The target was a bacterial CheW-like domain-containing protein, with this sequence: MVAGDEAKLLELLPEGRALRQDDLIQIVADAHIAPLPAAGREWAGVANLRGNLIGVVDLGFMLSGEPTVDGLLVAVHGAGLEYGVLCDGISGPRNLPAADDLPDDRAPDDPEWLQPAPPGEPRVIDTTLLLEDPRLQAAT

Its site spanned strands carrying V46, N48, L53 and E82, bordered by loops carrying H32, A34, L36 and W43. The binder, a helical protein of 65 residues, began as: PSEKEKNLEEFRKISNEIDELLDDGKLKEAMEKFTKDIEDGKDKFADYKYIETLKMALEVVKSKL

Backbone model:
């Protein structure tokens, strides 16, 4: 290992996005998710992980507009909270690019929680900023 | 058992009951139980539970009722 490579990514399927391994609590295959029909499609529902109820965000839907089917539940930390993200799958780990390698630019329509990345590198999801997405909030 | 362990077991029991209500399609009953047993009942779960994302989702549901 290159000395001091302390950050690792877990890449989501389909390619191009990643979670930081340090944000990951656990990966749950075949998770049961109780639906919340009126919460909007961005909320996949509620998972009970050994008596710990967490909200589950359909990350696949938020990225693509298509609800995730038969997905993988990834429990994460963000904003001092625990919650789940639902995606089609995950692979890795791989090394996080050094901060100096990250471009400053964002596409105009990118959500704030989707970090910029050099060409060929996955875009890292900021699990704290994800929860601030207006699509996950009650209307005012 | 410690006070912390007792509170954890109570939280898990309430969580399992809410989960069953949601699975049965009893959304309003699940929301009422969450309010009564978690939010209104005691501050004893405030520091332990990280169910604020469930609360966020339920607030979206409430805003549409």
């Amino acid at each position: 290992m290159v000395a001091g490579d302390e950050a690792k990514l877990l890449e989501l399927l389909p390619e191009g996005r990643a979670l930081r391994q340090d944000d990951l609590i656990q990966i749950v295959a075949d998770a049961h998710i109780a639906p919340l029909p009126a919460a909007g499609r961005e909320w996949a529902g509620v998972a009970n992980l050994r008596g710990n109820l967490i909200g589950v965000v359909d990350l696949g839907f938020m990225l693509s507009g298509e609800p995730t089917v038969d997905g993988l539940l990834v429990a994460v930390h963000g904003a001092g909270l625990e919650y789940g993200v639902l995606c089609d799958g995950i692979s890795g780990p791989r090394n996080l690019p050094a901060a100096d390698d990250l471009p400053d630019d964002r596409a105009p329509d990118d959500p704030e929680w989707l970090q910029p990345a050099p060409p060929g590198e996955p875009r890292v999801i900021d699990t704290t900023l994800l929860l601030e997405d207006p699509r996950l909030q009650a209307a005012t | 058992p410690s006070e912390k362990e007792k509170n954890l077991e109570e939280f898990r029991k309430i969580s399992n009951e809410i989960d069953e209500l949601l699975d049965d399609g009893k959304l309003k009953e699940a929301m009422e139980k969450f309010t009564k047993d978690i939010e209104d009942g005691k501050d004893k779960f405030a520091d332990y539970k990280y169910i604020e994302t469930l609360k966020m989702a339920l607030e979206v549901v409430k805003s549409k009722l």

It met the site with its first and third helices. Every structure and outcome described here was computed, and none was measured. Each round tested swaps in the binder against the parent sequence, meaning the best design up to that point.

As a variant of the starting design, D19F was predicted to be a much stronger binder. The aspartate, on helix 1, had rested against target N48 alone, whereas phenylalanine reached across H32, A34, V46, A47, N48 and L53. A broad, nonpolar ring probably suited this patch better than a charge that is costly to strip of water. Although binder S15 lost its hydrogen bond to the target's G51 backbone, the variant became the parent sequence.

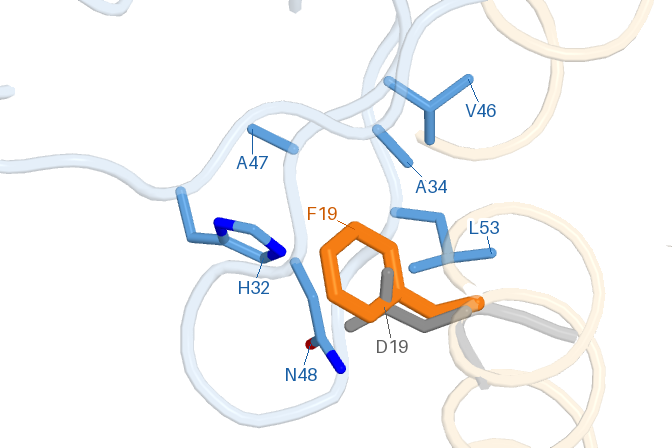
D19F beside target H32, A34, V46, N48 and L53, with the old side chain gray, the new one orange and the target's residues blue. In every panel, a dashed line is a polar contact in that particular model; the text follows the consensus of the predictions, so the two can differ.

With F11Y+D23G+A57H, the binder was expected to bind far worse, and no reliable complex emerged. Binder F11 had only grazed target G51, D23 had hydrogen-bonded to target H32, and A57, on helix 3, had sat against target W43. Glycine may have loosened helix 1, or histidine may have crowded the interface, but their effects could not be separated.

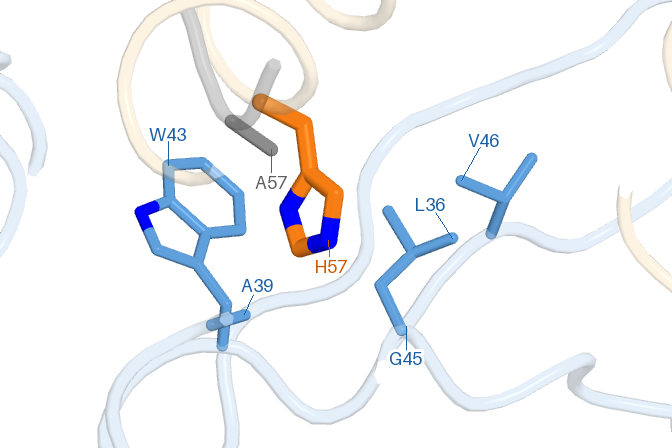
A57H near target L36, W43 and V46.

Carrying F19V, the modelled complex appeared less stable than that of the parent sequence. Valine merely brushed target H32, A34, N48 and L53, all of which the ring had covered. This lone swap suggested that position 19 needed reach as well as nonpolar character.

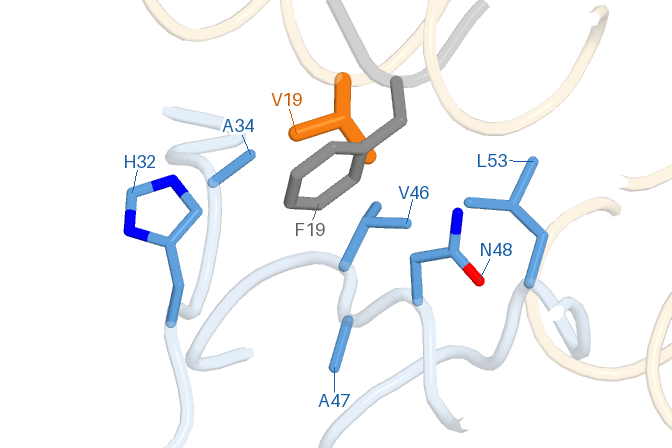
F19V beside target H32, A34, N48 and L53.

In the next round, S63N gave a weaker predicted binder. Near the end of helix 3, serine had just skimmed target A138 and A139, and asparagine formed a hydrogen bond to the A139 backbone. The contacts did not explain the decline.

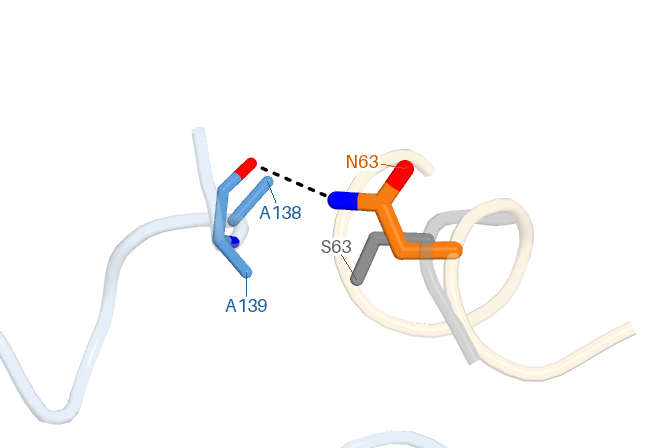
S63N beside target A138 and A139.

When L22I+Y50N+K64L was introduced, binding was predicted to worsen. Binder I22 kept leucine's contact with target V46 and added A34, while L64 settled against target A38 and A39, which lysine had scarcely reached. On helix 3, binder Y50 had lain against target N52 and E82; asparagine instead met L53 and I54, hydrogen-bonding to the L53 backbone. Losing the aromatic ring may have outweighed these gains, though that swap was never tested alone.

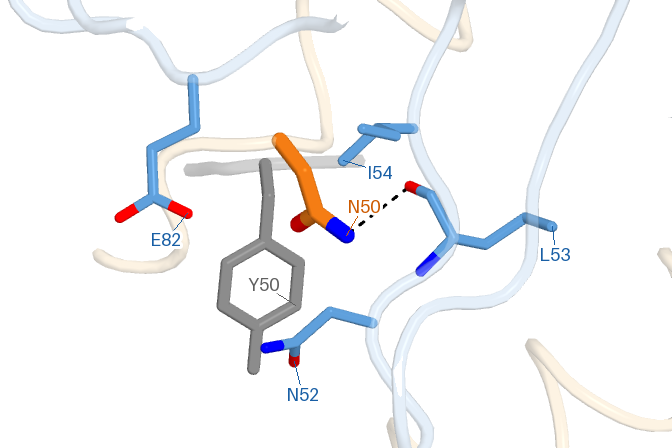
Y50N among target N52, L53, I54 and E82.

Carrying S15I+D23V+E52K, the complex appeared more stable in the prediction. The binder's I15 stayed against target L53, V23 against target H32, though without aspartate's hydrogen bond, and K52 against target L81. The helix 1 swaps put nonpolar side chains one turn to either side of F19, plausibly extending its patch, and lysine may have suited the vicinity of the target's acidic E82. All three passed together into the parent sequence, with no way to apportion the credit.

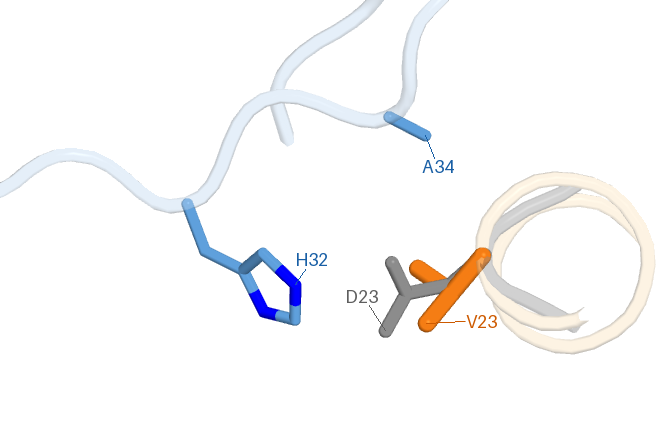
D23V beside target H32 and A34.

The variant F19M+L58D+L65Q was computed to be a far weaker binder, with no dependable placement on the target. Flexible methionine replaced the ring covering target H32, N48 and L53, while the two leucines had only fringed target L36 and A38. Loss of the ring and a new charge near nonpolar L36 were both plausible causes.

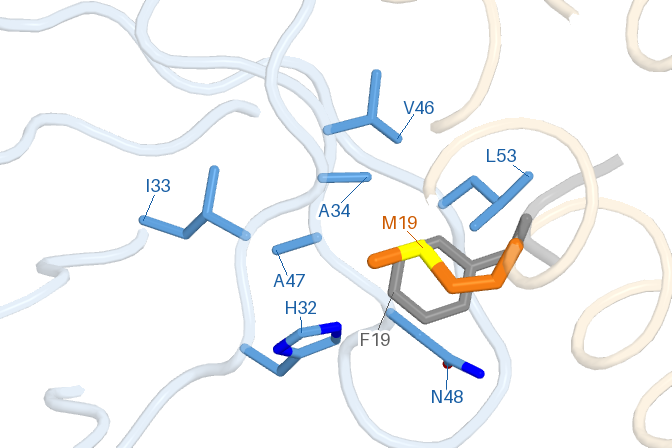
F19M near target H32, A34, N48 and L53.

With F19I+M56V+E59M, predicted binding fell steeply, and the resulting arrangement was too uncertain to interpret. Besides removing the ring, the set shortened binder M56, which had lain against target W43 and L131; binder E59 had hardly met target A138. Isoleucine and valine branch close to the backbone and may have lacked the reach of the residues they replaced.

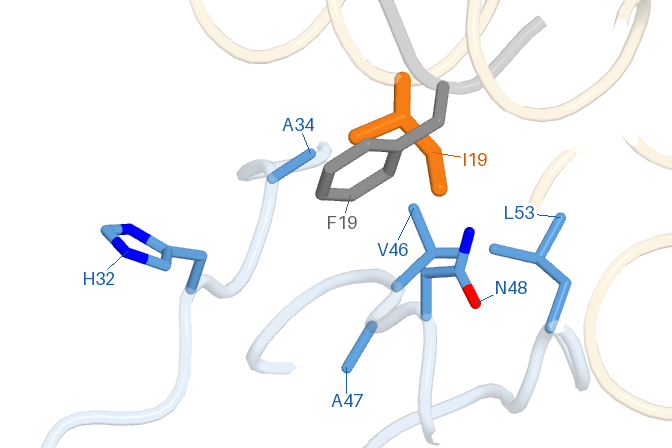
F19I near target H32, A34, N48 and L53.

Carrying T53N+L54A, the modelled complex appeared more stable, and the binder shifted on the target. Binder T53 had bonded to the backbone of target G55 and E82; asparagine hydrogen-bonded to target N52 and to both the side chain and backbone of E82. Binder L54 had pressed on target V46 and L53, whereas alanine kept the L53 contact and formed a backbone-to-backbone hydrogen bond with it. Binder K49 also gained a salt bridge to target E82. The smaller side chain may have let helix 3 settle where these polar partners could meet, and the pair entered the parent sequence.

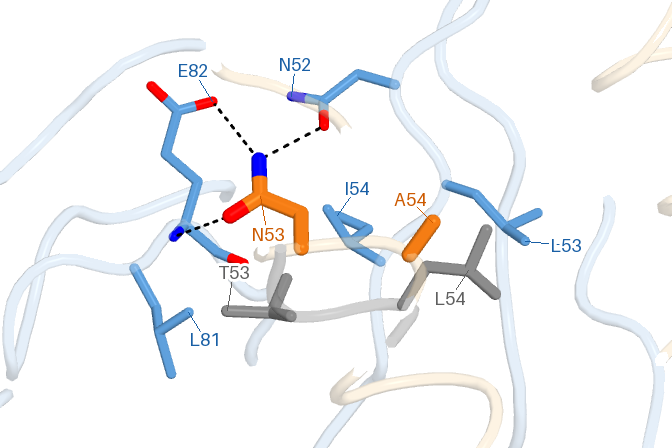
T53N+L54A beside target N52, L53, I54 and E82, with the old binder laid onto the new pose.

As a variant of this parent sequence, M56F was predicted to bind about as effectively. The ring kept methionine's contacts with target W43 and L81 and added L131, while binder S63 lost a hydrogen bond to the target's A139 backbone. Either large nonpolar residue seemed to serve, and methionine stayed.

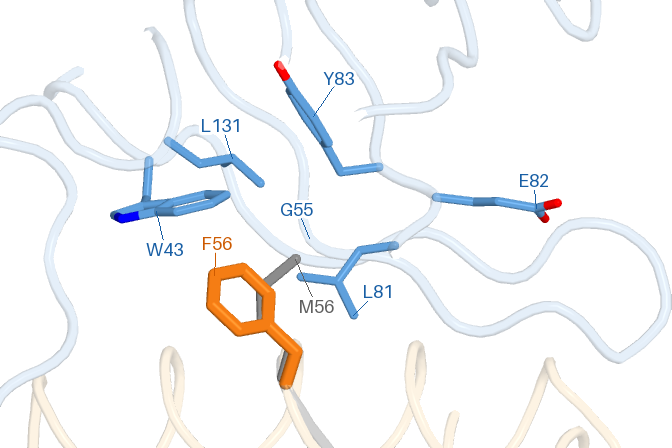
M56F among target W43, L81 and L131.

With L27H+Y50L+A57T, the binder was expected to bind about equally well. On helix 2, histidine preserved leucine's contact with target P37, and binder L50 kept target N52 but let go of G51. Threonine occupied alanine's place against target V46, L53 and I54, adding hydrogen bonds to the backbone of L53 and G55. The loss of those made by binder A54 and S63 perhaps offset that gain, and the set was not kept.

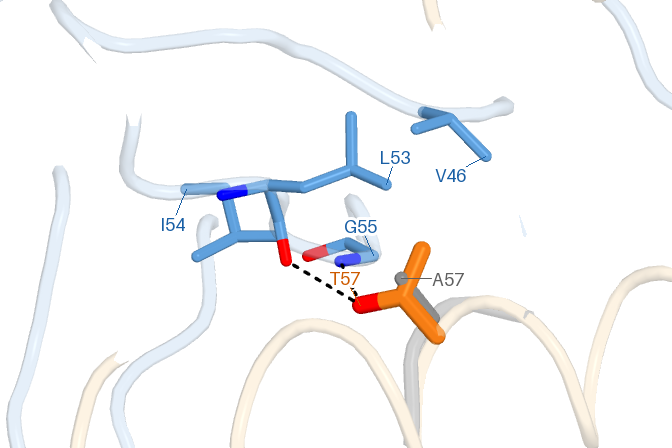
A57T beside target V46, L53, I54 and G55.

Carrying N53I+A57D+V60L, the complex was predicted to be far less stable, and no trustworthy structure was obtained. Isoleucine could not reproduce binder N53's side-chain hydrogen bonds to target N52 and E82. Aspartate brought a charge to where alanine had faced target V46, L53 and I54, and leucine enlarged the residue facing target W43. Any of these could have contributed.

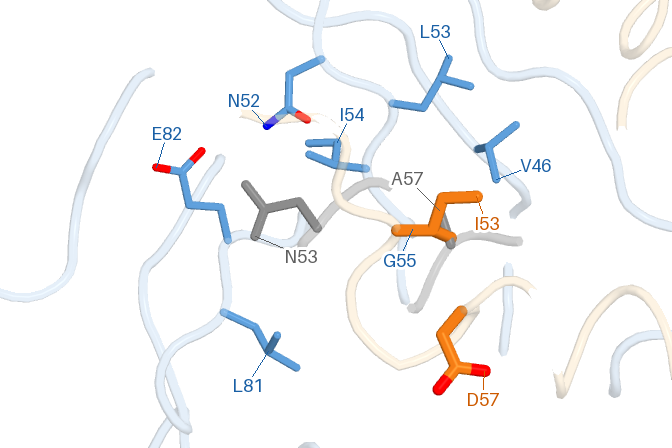
N53I+A57D near target V46, N52, L53, I54 and E82.

The combination F19V+Y50F+A57V made a much weaker predicted binder. Binder F50 and V57 retained their predecessors' contacts, but V19 held only target L53, and binder L22, V23 and L27 came away from target V46, H32 and P37. This agreed with the earlier cost of F19V alone, although the other swaps may have deepened it.

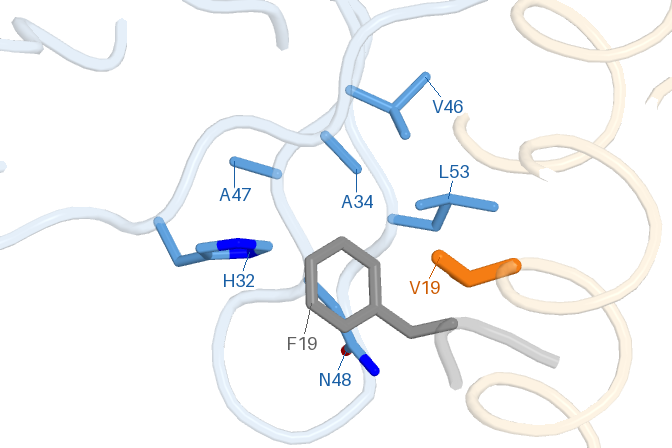
F19V beside target H32, A34, N48 and L53.

When L27H+A57T was made, modelled binding remained about the same. Binder H27 again met target P37, and T57 again bonded to the target's L53 and G55 backbone as the hydrogen bonds of binder A54 and S63 disappeared. Comparison with the earlier set suggested that Y50L had mattered little. The parent sequence was retained.

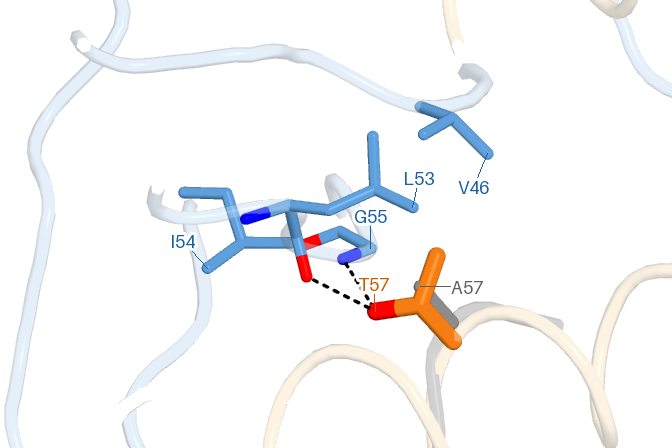
A57T beside target V46, L53, I54 and G55.

Carrying K52L+A54L+L58F, the computed complex appeared much less stable, and the binder moved. Leucine at binder position 52 lost lysine's hydrogen bond to the target's G80 backbone, and binder F58 left target L53 and only grazed L36. Restored at position 54, leucine regained target V46 but lacked alanine's backbone bond, and binder K49 lost its salt bridge to target E82. The added bulk may have forced helix 3 from its earlier seat.

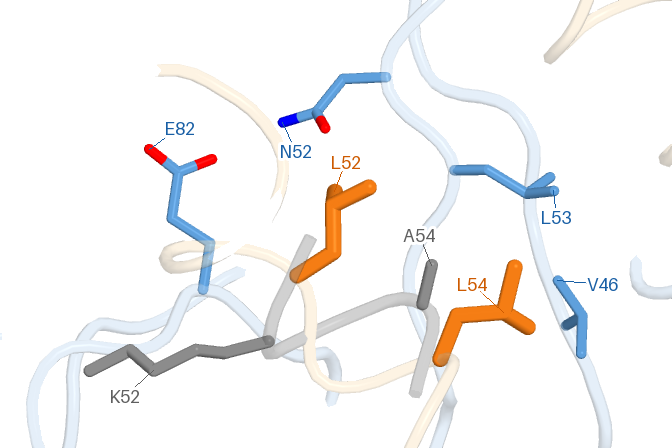
A54L+K52L beside target V46, N52, L53 and E82, with the old binder laid onto the new pose.

With F19L+V60F, the binder was predicted to bind far worse. Leucine made only glancing contact with target A34, V46 and N48. Binder F60 kept target W43 and added L136, but binder M56 lost W43, perhaps displaced by the new ring. Poor coverage at position 19 and crowding at 60 were both possible explanations.

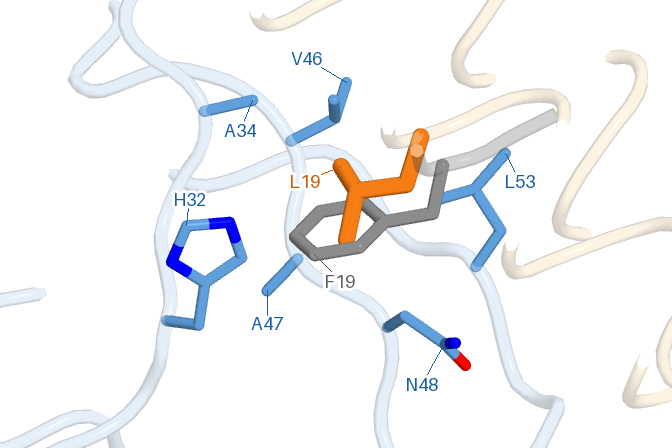
F19L beside target H32, A34, V46, N48 and L53.

The best design overall carried S15I+D19F+D23V+E52K+T53N+L54A. It was confidently modelled and predicted to bind far better than the starting design. Its sequence was: PSEKEKNLEEFRKIINEIFELLVDGKLKEAMEKFTKDIEDGKDKFADYKYIKNAKMALEVVKSKL

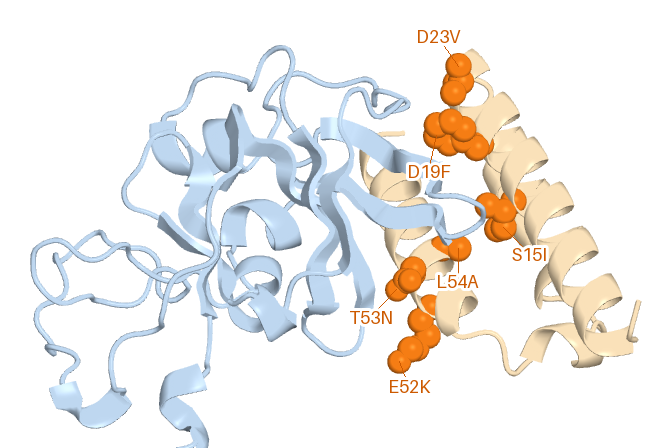
The final complex, with the target pale blue, the binder pale orange and the side chains that differ from the start as orange spheres.

Against this target, the predictions most clearly favored phenylalanine at binder position 19, spread over target H32, A34, A47, N48 and L53; every variant that replaced it fared worse. They also favored, as a group, nonpolar residues at 15 and 23 with lysine at 52. On helix 3, they preferred asparagine at 53 paired with a small residue at 54, an arrangement that bonded to target N52, L53 and E82 and brought binder K49 to E82. Methionine or phenylalanine served at 56, against target W43 and L81, and alanine or threonine at 57, against the target's strand.

The predictions disfavored an aliphatic residue at 19 and asparagine at 63. Less certainly, since the swaps came in groups, they argued against charge at 57 or 58 and added bulk at 54 or 60. Extra hydrogen bonds did not by themselves improve predicted binding.